Researcher: The target is a MerR family transcriptional regulator from Acidobacteriota, possibly just one domain of it.

Target sequence: MAEEPGDDQATLTIGQVARTTGLTVSTIRFYEKEFAGYLRPRKTTGGHRRYRPDDVERLKRIHHLAHELGRPLKEVRETLVSELDPVCLRRDLDLLLEVFENLVQENVKLHQAIQELTERVVALEEERRKRRFKLF

Starting minibinder: SEEEEKRKEELEILRSRLEFLRIYVKKHGEKSSLLSFLSKEDRDNLLSVIDKQIEVAAGNVELSREELEEQKAVLERVKRLYGQQ

The predicted pose of the binder on its target:
């Protein structure tokens, strides 16, 4: 039996995390954005963030390094990377490769669409030029 | 707009994840069981892609089609080498 099962009663809202940690909501949001490689709270279907105890401990770890020890964000990232399980980093690499492949395909399609439109505009401008020329 | 704000947030998250990946590849890649199959040249090329993608996610750079294809080739090579493990 899990000691603290992952039922919904074990998760906190961002406001509840702020009260229990003493951090402002704005600080919590800042850490989420700056350290997304390390801190990734779950989102509900409605888009609301839910923090498990592990998420709260990671948030406290970030705050300790960045504020209590006063380390620059670059040094905090370096410390946190050394603490991550390589399997988690492998998942990030796989995701990056998949997301990037999708972005390249969409960008190629966009460039093709732009080129086709440009060619059509040029052709229409040539037709308009030829009509004006014929009137003379 | 809500869509523009959501997209901006997603890019900031991507940038942050790329920063962690950059540090990992740069400082741990030679000795990492996950990345040791890459030559130094392949790791350097991967780092170059990651560095550029951080700039793209930050809104500082837009890549040409040619540059995107070059990055795609690097990532496809990394993925292929992974699949041979």
């Amino acid at each position: 039996m899990a000691e603290e099962p992952g039922d919904d009663q074990a998760t906190l809202t961002i406001g509840q995390v702020a009260r229990t940690t003493g951090l402002t909501v704005s600080t919590i949001r800042f850490y989420e954005k700056e350290f997304a490689g390390y801190l990734r709270p779950r989102k509900t279907t409605g888009g609301h963030r839910r923090y498990r105890p592990d998420d709260v401990e990671r948030l406290k770890r970030i705050h300790h390094l960045a504020h209590e020890l006063g380390r620059p964000l670059k040094e905090v990232r370096e410390t946190l990377v050394s603490e991550l399980d390589p399997v988690c980093l492998r998942r990030d690499l796989d995701l990056l490769l998949e997301v990037f492949e999708n972005l390249v395909q969409e960008n190629v399609k966009l460039h093709q669409a732009i080129q086709e439109l440009t060619e059509r505009v040029v052709a229409l401008e040539e037709e308009r030029r030829k009509r004006r020329f014929k009137l003379f | 707009s809500e869509e523009e704000e959501k997209r901006k947030e997603e890019l900031e998250i991507l940038r942050s994840r790329l920063e962690f990946l950059r540090i990992y590849v740069k400082k741990h890649g030679e000795k990492s069981s996950l990345l040791s199959f890459l030559s130094k040249e392949d790791r350097d090329n991967l780092l170059s892609v990651i560095d550029k993608q951080i700039e793209v996610a930050a809104g500082n750079v837009e890549l040409s089609r040619e540059e995107l294809e070059e990055q795609k080739a690097v990532l496809e090579r990394v993925k292929r080498l992974y699949g041979q493990q």

How does the binder sit?

Modeller: The structures and outcomes here are all computed, so they are predictions of binding and not measurements. The binder has three helices. On helix 1, F20 nestles among target F35, G37, Y38, R77, L80 and V81, while S16 hydrogen-bonds to the target backbone from K33 to A36. Nearby, binder E9, E12 and K27 form salt bridges with target R49, K33 and E78. Helix 3 follows a helical stretch of the target from R90 to H111, with binder L75 against target L97 and F100.

Researcher: What does L34->E do, in the loop after helix 1?

Modeller: It is predicted to be neutral. The leucine rests on target P86 and R90. Glutamate gives up the proline but keeps R90 and forms a salt bridge with it, plausibly an even trade. The starting sequence remains the working design.

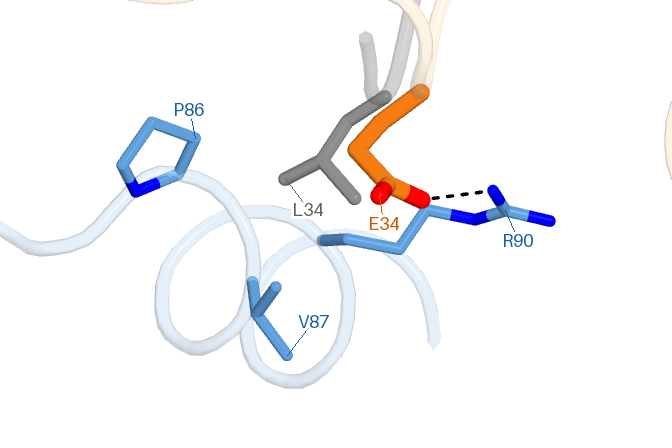
L34->E beside target P86, V87 and R90, with the old side chain gray, the new one orange and target residues blue. In every panel, a dashed line is a polar contact in that particular model; only those that persist from model to model count as bonds in the text.

Researcher: And R17->T, on helix 1?

Modeller: That is predicted to impair binding. The arginine lies against target A36, despite the like charge of target R40 nearby. With threonine, the model finds no reliable placement for the binder. A short, branched side chain may lack the reach needed here, and it also suits a helix less well.

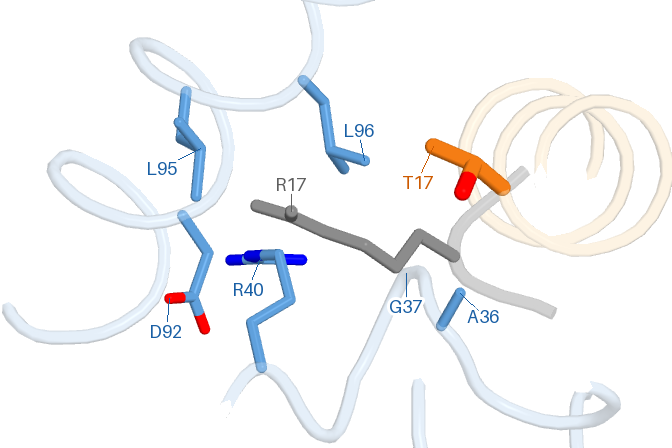
R17->T with target A36, G37, R40, D92, L95 and L96.

Researcher: What about I50->Y, on helix 2?

Modeller: This variant ranks lower. The isoleucine only grazes target L96, and the tyrosine version has no dependable bound structure. A large ring might crowd the interface or the binder's own helices, but the contacts cannot say.

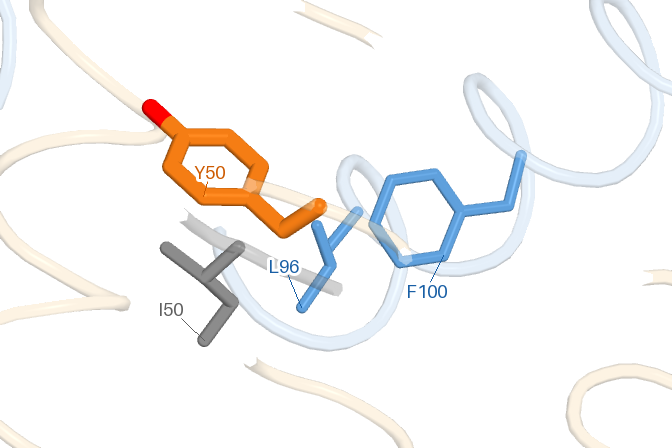
I50->Y near target L96 and F100.

Researcher: How does Y82->R fare, on helix 3?

Modeller: It is predicted to improve binding. Tyrosine leans on target R90 and L93, whereas arginine forms a salt bridge with target D94. Binder R17 also settles against target R40. The new charge pair probably makes up for the lost ring contacts, and this becomes the working design.

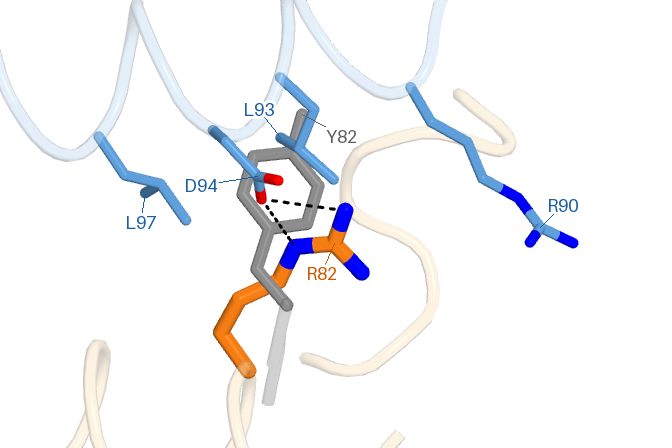
Y82->R among target R90, L93, D94 and L97.

Researcher: Does L14->V on helix 1 matter?

Modeller: The ranking is essentially unchanged. Neither side chain keeps a steady contact with the target, which may explain the tolerance. Elsewhere, binder L21 picks up target L96 and binder R17 leaves target R40. The mutation is not kept.

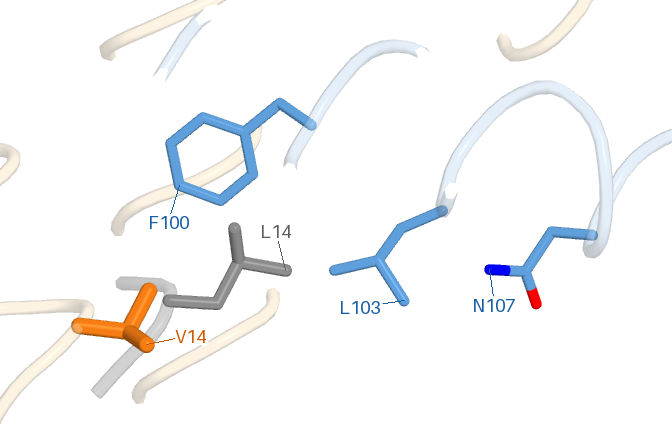
L14->V with target F100, L103 and N107.

Researcher: What happens with F37->L, in the same loop as L34?

Modeller: The calculation disfavors it. Neither residue touches the target consistently, yet the binder shifts. Its I13, L18 and L21 gain contacts, but its K27 loses the salt bridge to target E78 and its L75 leaves target F100. The phenylalanine may help shape the binder, an indirect role that these contacts do not establish.

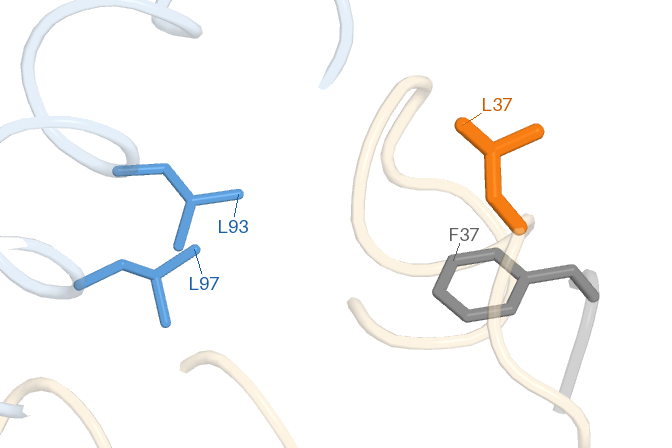
F37->L near target L93 and L97.

Researcher: What about L11->I/F20->A/L34->I?

Modeller: That variant is far less likely to bind, by the model, and cannot be placed with confidence. In the working design, L11 has no steady partner, L34 touches target L89 and L93, and F20 fills the pocket around target Y38 and V81. Alanine would leave that pocket mostly empty, making it the main suspect, though the mutations are not separated.

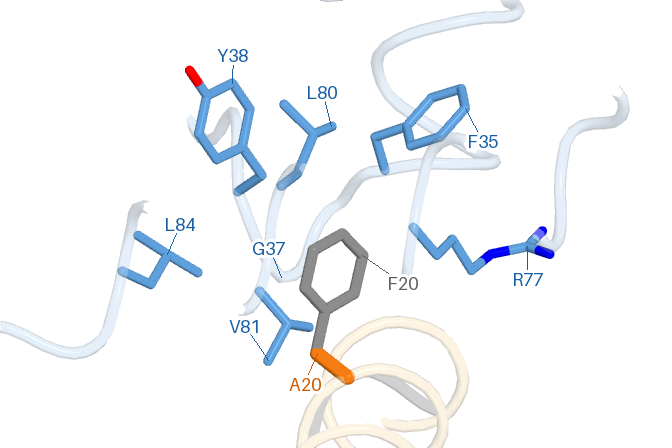
F20->A, with the variant laid onto the earlier design's pose, among target F35, G37, Y38, R77, L80, V81 and L84.

Researcher: And L14->Q/F20->L/L21->F, all on helix 1?

Modeller: It ranks far lower, and no convincing complex emerges. Binder L14 and L21 have no stable target contacts to lose, so the clearest change is the removal of the F20 ring. The polar glutamine or the bulk at position 21 could contribute too.

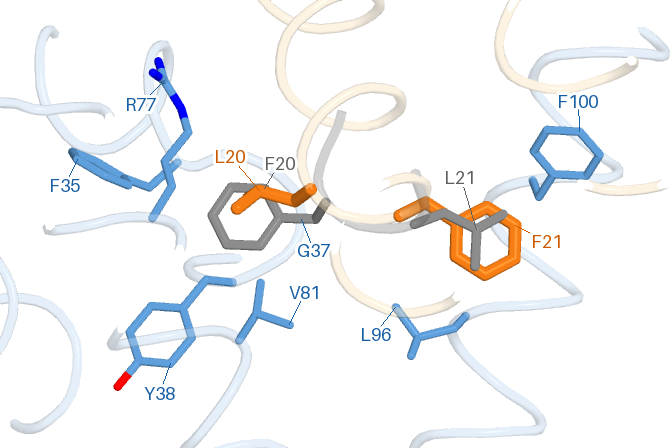
F20->L and L21->F with target F35, G37, Y38, R77, V81, L96 and F100.

Researcher: What does L35->F/R65->S do?

Modeller: The pair is predicted to be neutral. In the loop, phenylalanine sits against target L93, which leucine only brushes. On helix 3, arginine skims target Q112 and Q115, and serine skims target H111. The extra hydrophobic contact brings no evident net gain, and the working design still carries only Y82->R.

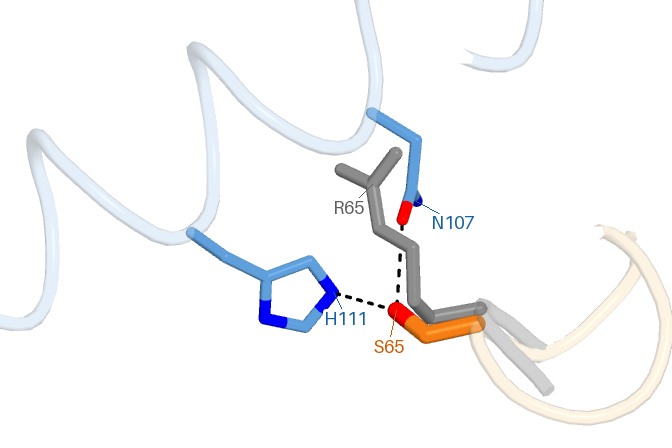
R65->S near target N107 and H111, with the old binder laid onto the new pose.

Researcher: How about E12->A/F20->I/I50->L?

Modeller: Together they are predicted to be deleterious. Alanine nearly loses the contact E12 makes with target K33. Isoleucine at position 20 keeps target G37, R77 and V81 but lets go of F35, Y38 and L80. Position 50 has no steady partner either way. An underfilled pocket is a reasonable explanation, although the other mutations may share the blame.

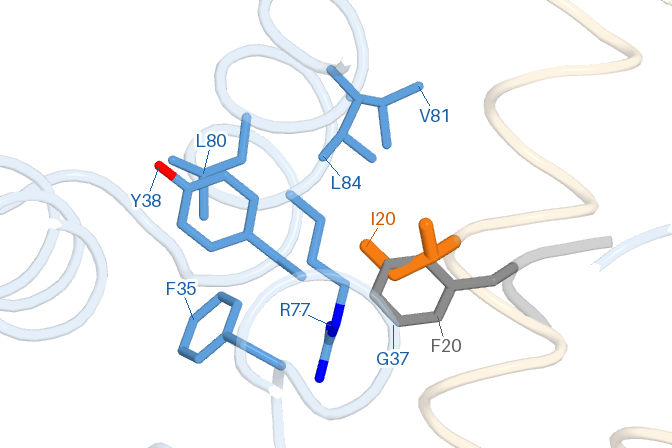
F20->I among target F35, G37, Y38, R77, L80, V81 and L84.

Researcher: And F20->L by itself?

Modeller: It is predicted to impair binding. The contacts that phenylalanine makes across the pocket give way to an uncertain placement. Leucine is hydrophobic too, so the ring's size and flat shape probably matter. The drop is smaller than with L14->Q/F20->L/L21->F, suggesting that the accompanying mutations add a cost there.

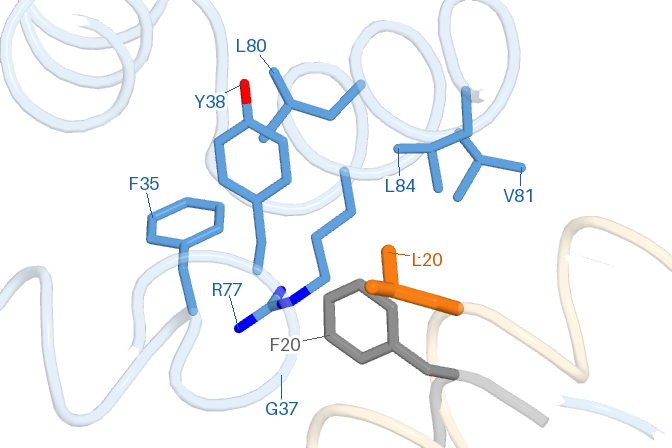
F20->L among target F35, G37, Y38, R77, L80, V81 and L84.

Researcher: What comes of L34->E/R43->Y?

Modeller: This variant is strongly favored by the calculation and becomes the working design. Position 34 trades target L89 and L93 for a contact with P86 and a backbone hydrogen bond to R90. On helix 2, R43 has no steady partner, while tyrosine lightly touches target L93. Binder R7 gains a salt bridge with target E106, and binder L14 and L21 reach target V99 and L89. Binder R15 loses its salt bridge with target E34 but also escapes the like charge of target R77.

Researcher: Which mutation is responsible?

Modeller: That is unresolved. L34->E alone is neutral, but in the starting background, and R43->Y never appears alone. The scattered changes suggest that the pair helps the whole binder seat differently.

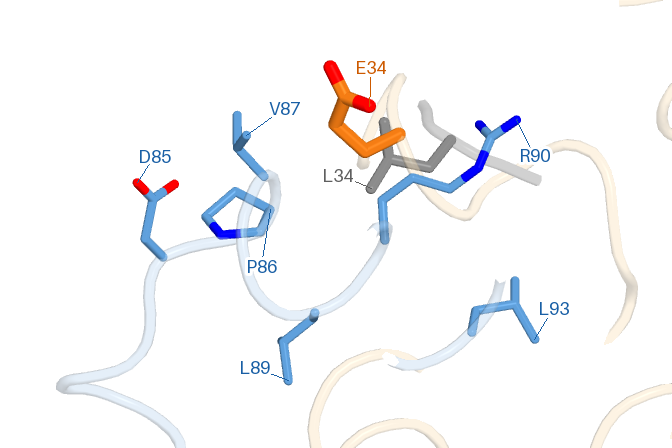
L34->E with target D85, P86, V87, L89, R90 and L93.

Researcher: What about L21->V/A58->S/R82->Y?

Modeller: It ranks higher, and all three mutations carry forward. Valine keeps target L89 but drops L93, and position 58 on helix 2 has no stable contact before or after. R82 pairs with target D94 but sits near the positive target R90. Tyrosine lies against target R90, L93 and L97 and hydrogen-bonds to D94. Since arginine is favored earlier, when tyrosine lacks that bond, the preference may depend on the surroundings. The gain could also come from the other mutations.

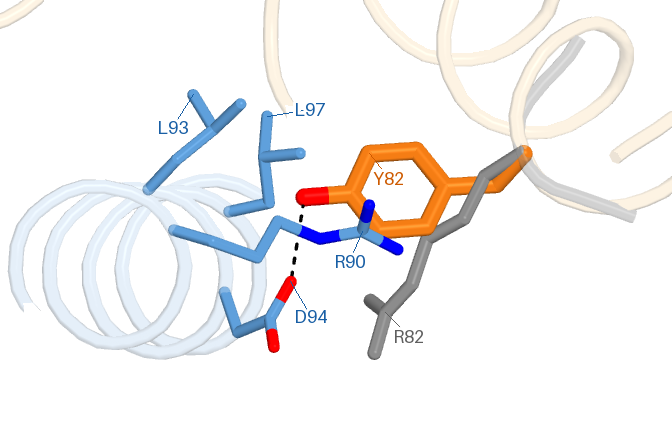
R82->Y among target R90, L93, D94 and L97.

Researcher: How does R17->I fare?

Modeller: The binder is less likely to bind, by the model. Arginine now hydrogen-bonds to the backbone of target A36 and rests against A36 and D92. Isoleucine touches both, plus target R40, but cannot make that side-chain bond. Binder F37 and Y82 also lose target L93. As with threonine, removing the repulsion from R40 apparently does not compensate for losing a long, polar side chain.

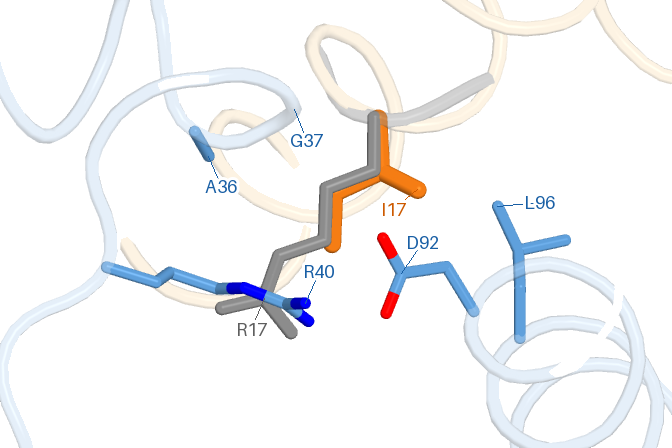
R17->I with target A36, G37, R40, D92 and L96.

Researcher: And R17->F/E19->K/L63->I?

Modeller: The calculation disfavors this combination. Phenylalanine reaches target G37, L89, D92, L93 and L96 but gives up the bond to A36. Lysine loses the faint contact of E19 with target R77, whose charge could repel it. In the loop before helix 3, isoleucine loses the contact of L63 with target N107 and its backbone hydrogen bond to target H111. Any of these could outweigh the new ring contacts.

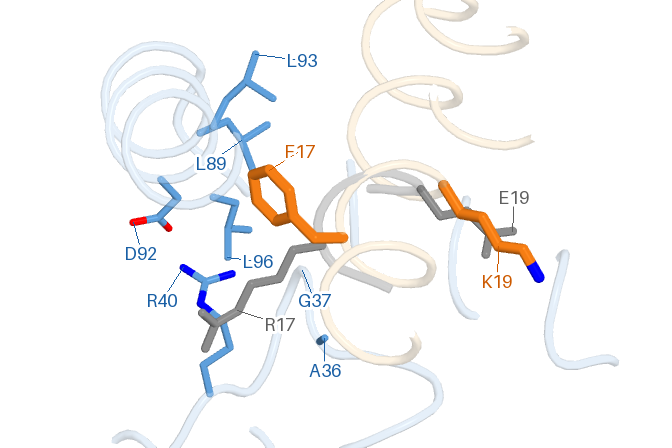
R17->F and E19->K with target A36, G37, R40, L89, D92, L93 and L96.

Researcher: What does S16->W/L46->F/Y82->K do?

Modeller: It is predicted to impair binding severely, leaving no trustworthy complex. S16 hydrogen-bonds to the backbone of target K33, E34 and A36, where tryptophan probably has no room. L46 on helix 2 already fits against target L97 and F100, so phenylalanine may crowd them. Lysine removes the ring at position 82, though it might pair with target D94 as arginine does. Their separate effects are unknown.

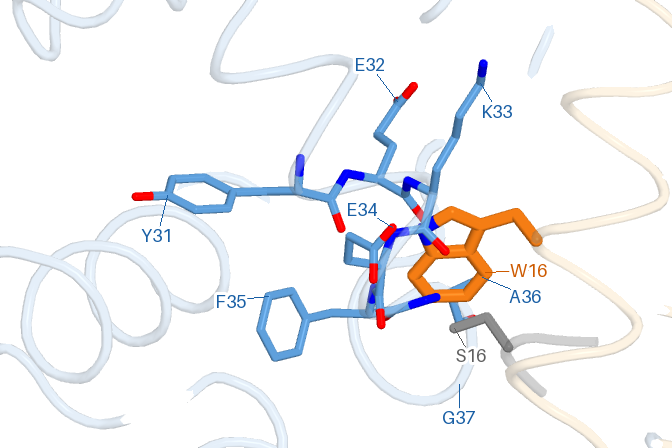
S16->W, with the variant laid onto the earlier design's pose, beside target Y31, E32, K33, E34, F35, A36 and G37.

Researcher: What about F20->L in the present working design?

Modeller: It ranks lower here too. Leucine holds target G37, Y38 and V81 but loses F35, R77 and L84. Binder R17 gains a salt bridge with target D92, while binder E12 and S16 lose their bonds to target K33. The smaller side chain seems to anchor helix 1 less well.

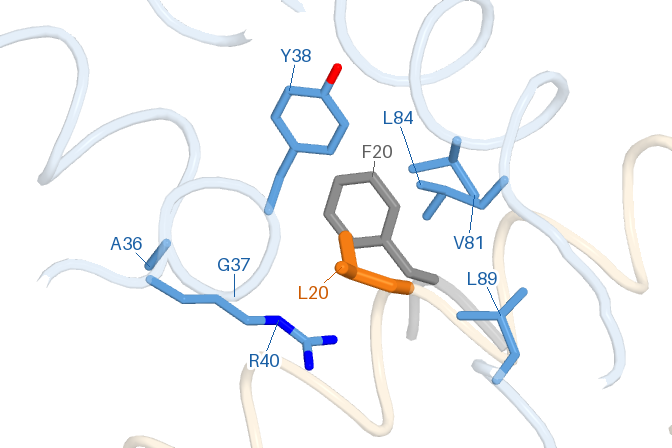
F20->L with target A36, G37, Y38, R40, V81, L84 and L89.

Researcher: Which design comes out best overall?

Modeller: The one carrying L21->V/L34->E/R43->Y/A58->S, with position 82 back to tyrosine. It ranks far higher than the start, and its predicted interface is confident.

Final sequence: SEEEEKRKEELEILRSRLEFVRIYVKKHGEKSSELSFLSKEDYDNLLSVIDKQIEVASGNVELSREELEEQKAVLERVKRLYGQQ

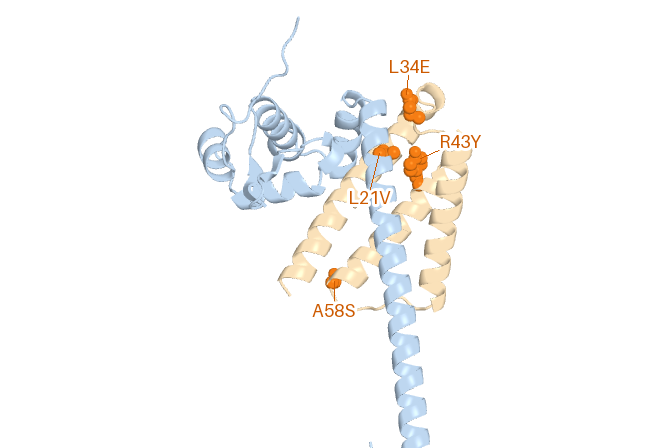
The whole final complex, with the target pale blue, the binder pale orange and side chains that differ from the start as orange spheres.

Researcher: So what does this target want from a binder?

Modeller: The predictions most clearly favor phenylalanine at binder position 20, in the pocket around target Y38 and V81, and arginine at 17, reaching target A36. Beside them, the best design keeps a small hydrogen-bonding serine at 16, though that position is never varied alone.

Along the target's helical stretch, hydrophobic binder residues L46, V49, I50, L75 and V78 cover target L97 and F100. Binder E34 with Y43 is favored as a pair, near target R90 and L93. Position 82 appears to need a polar group for target D94, from arginine or tyrosine depending on context. At the edges, binder R7, E9, E12 and K79 meet opposite charges on target E106, R49, K33 and E101.

The calculations argue against smaller aliphatic residues at binder position 20, threonine or isoleucine at 17, leucine at 37 and tyrosine at 50, and more tentatively against bulk at 16 or 46.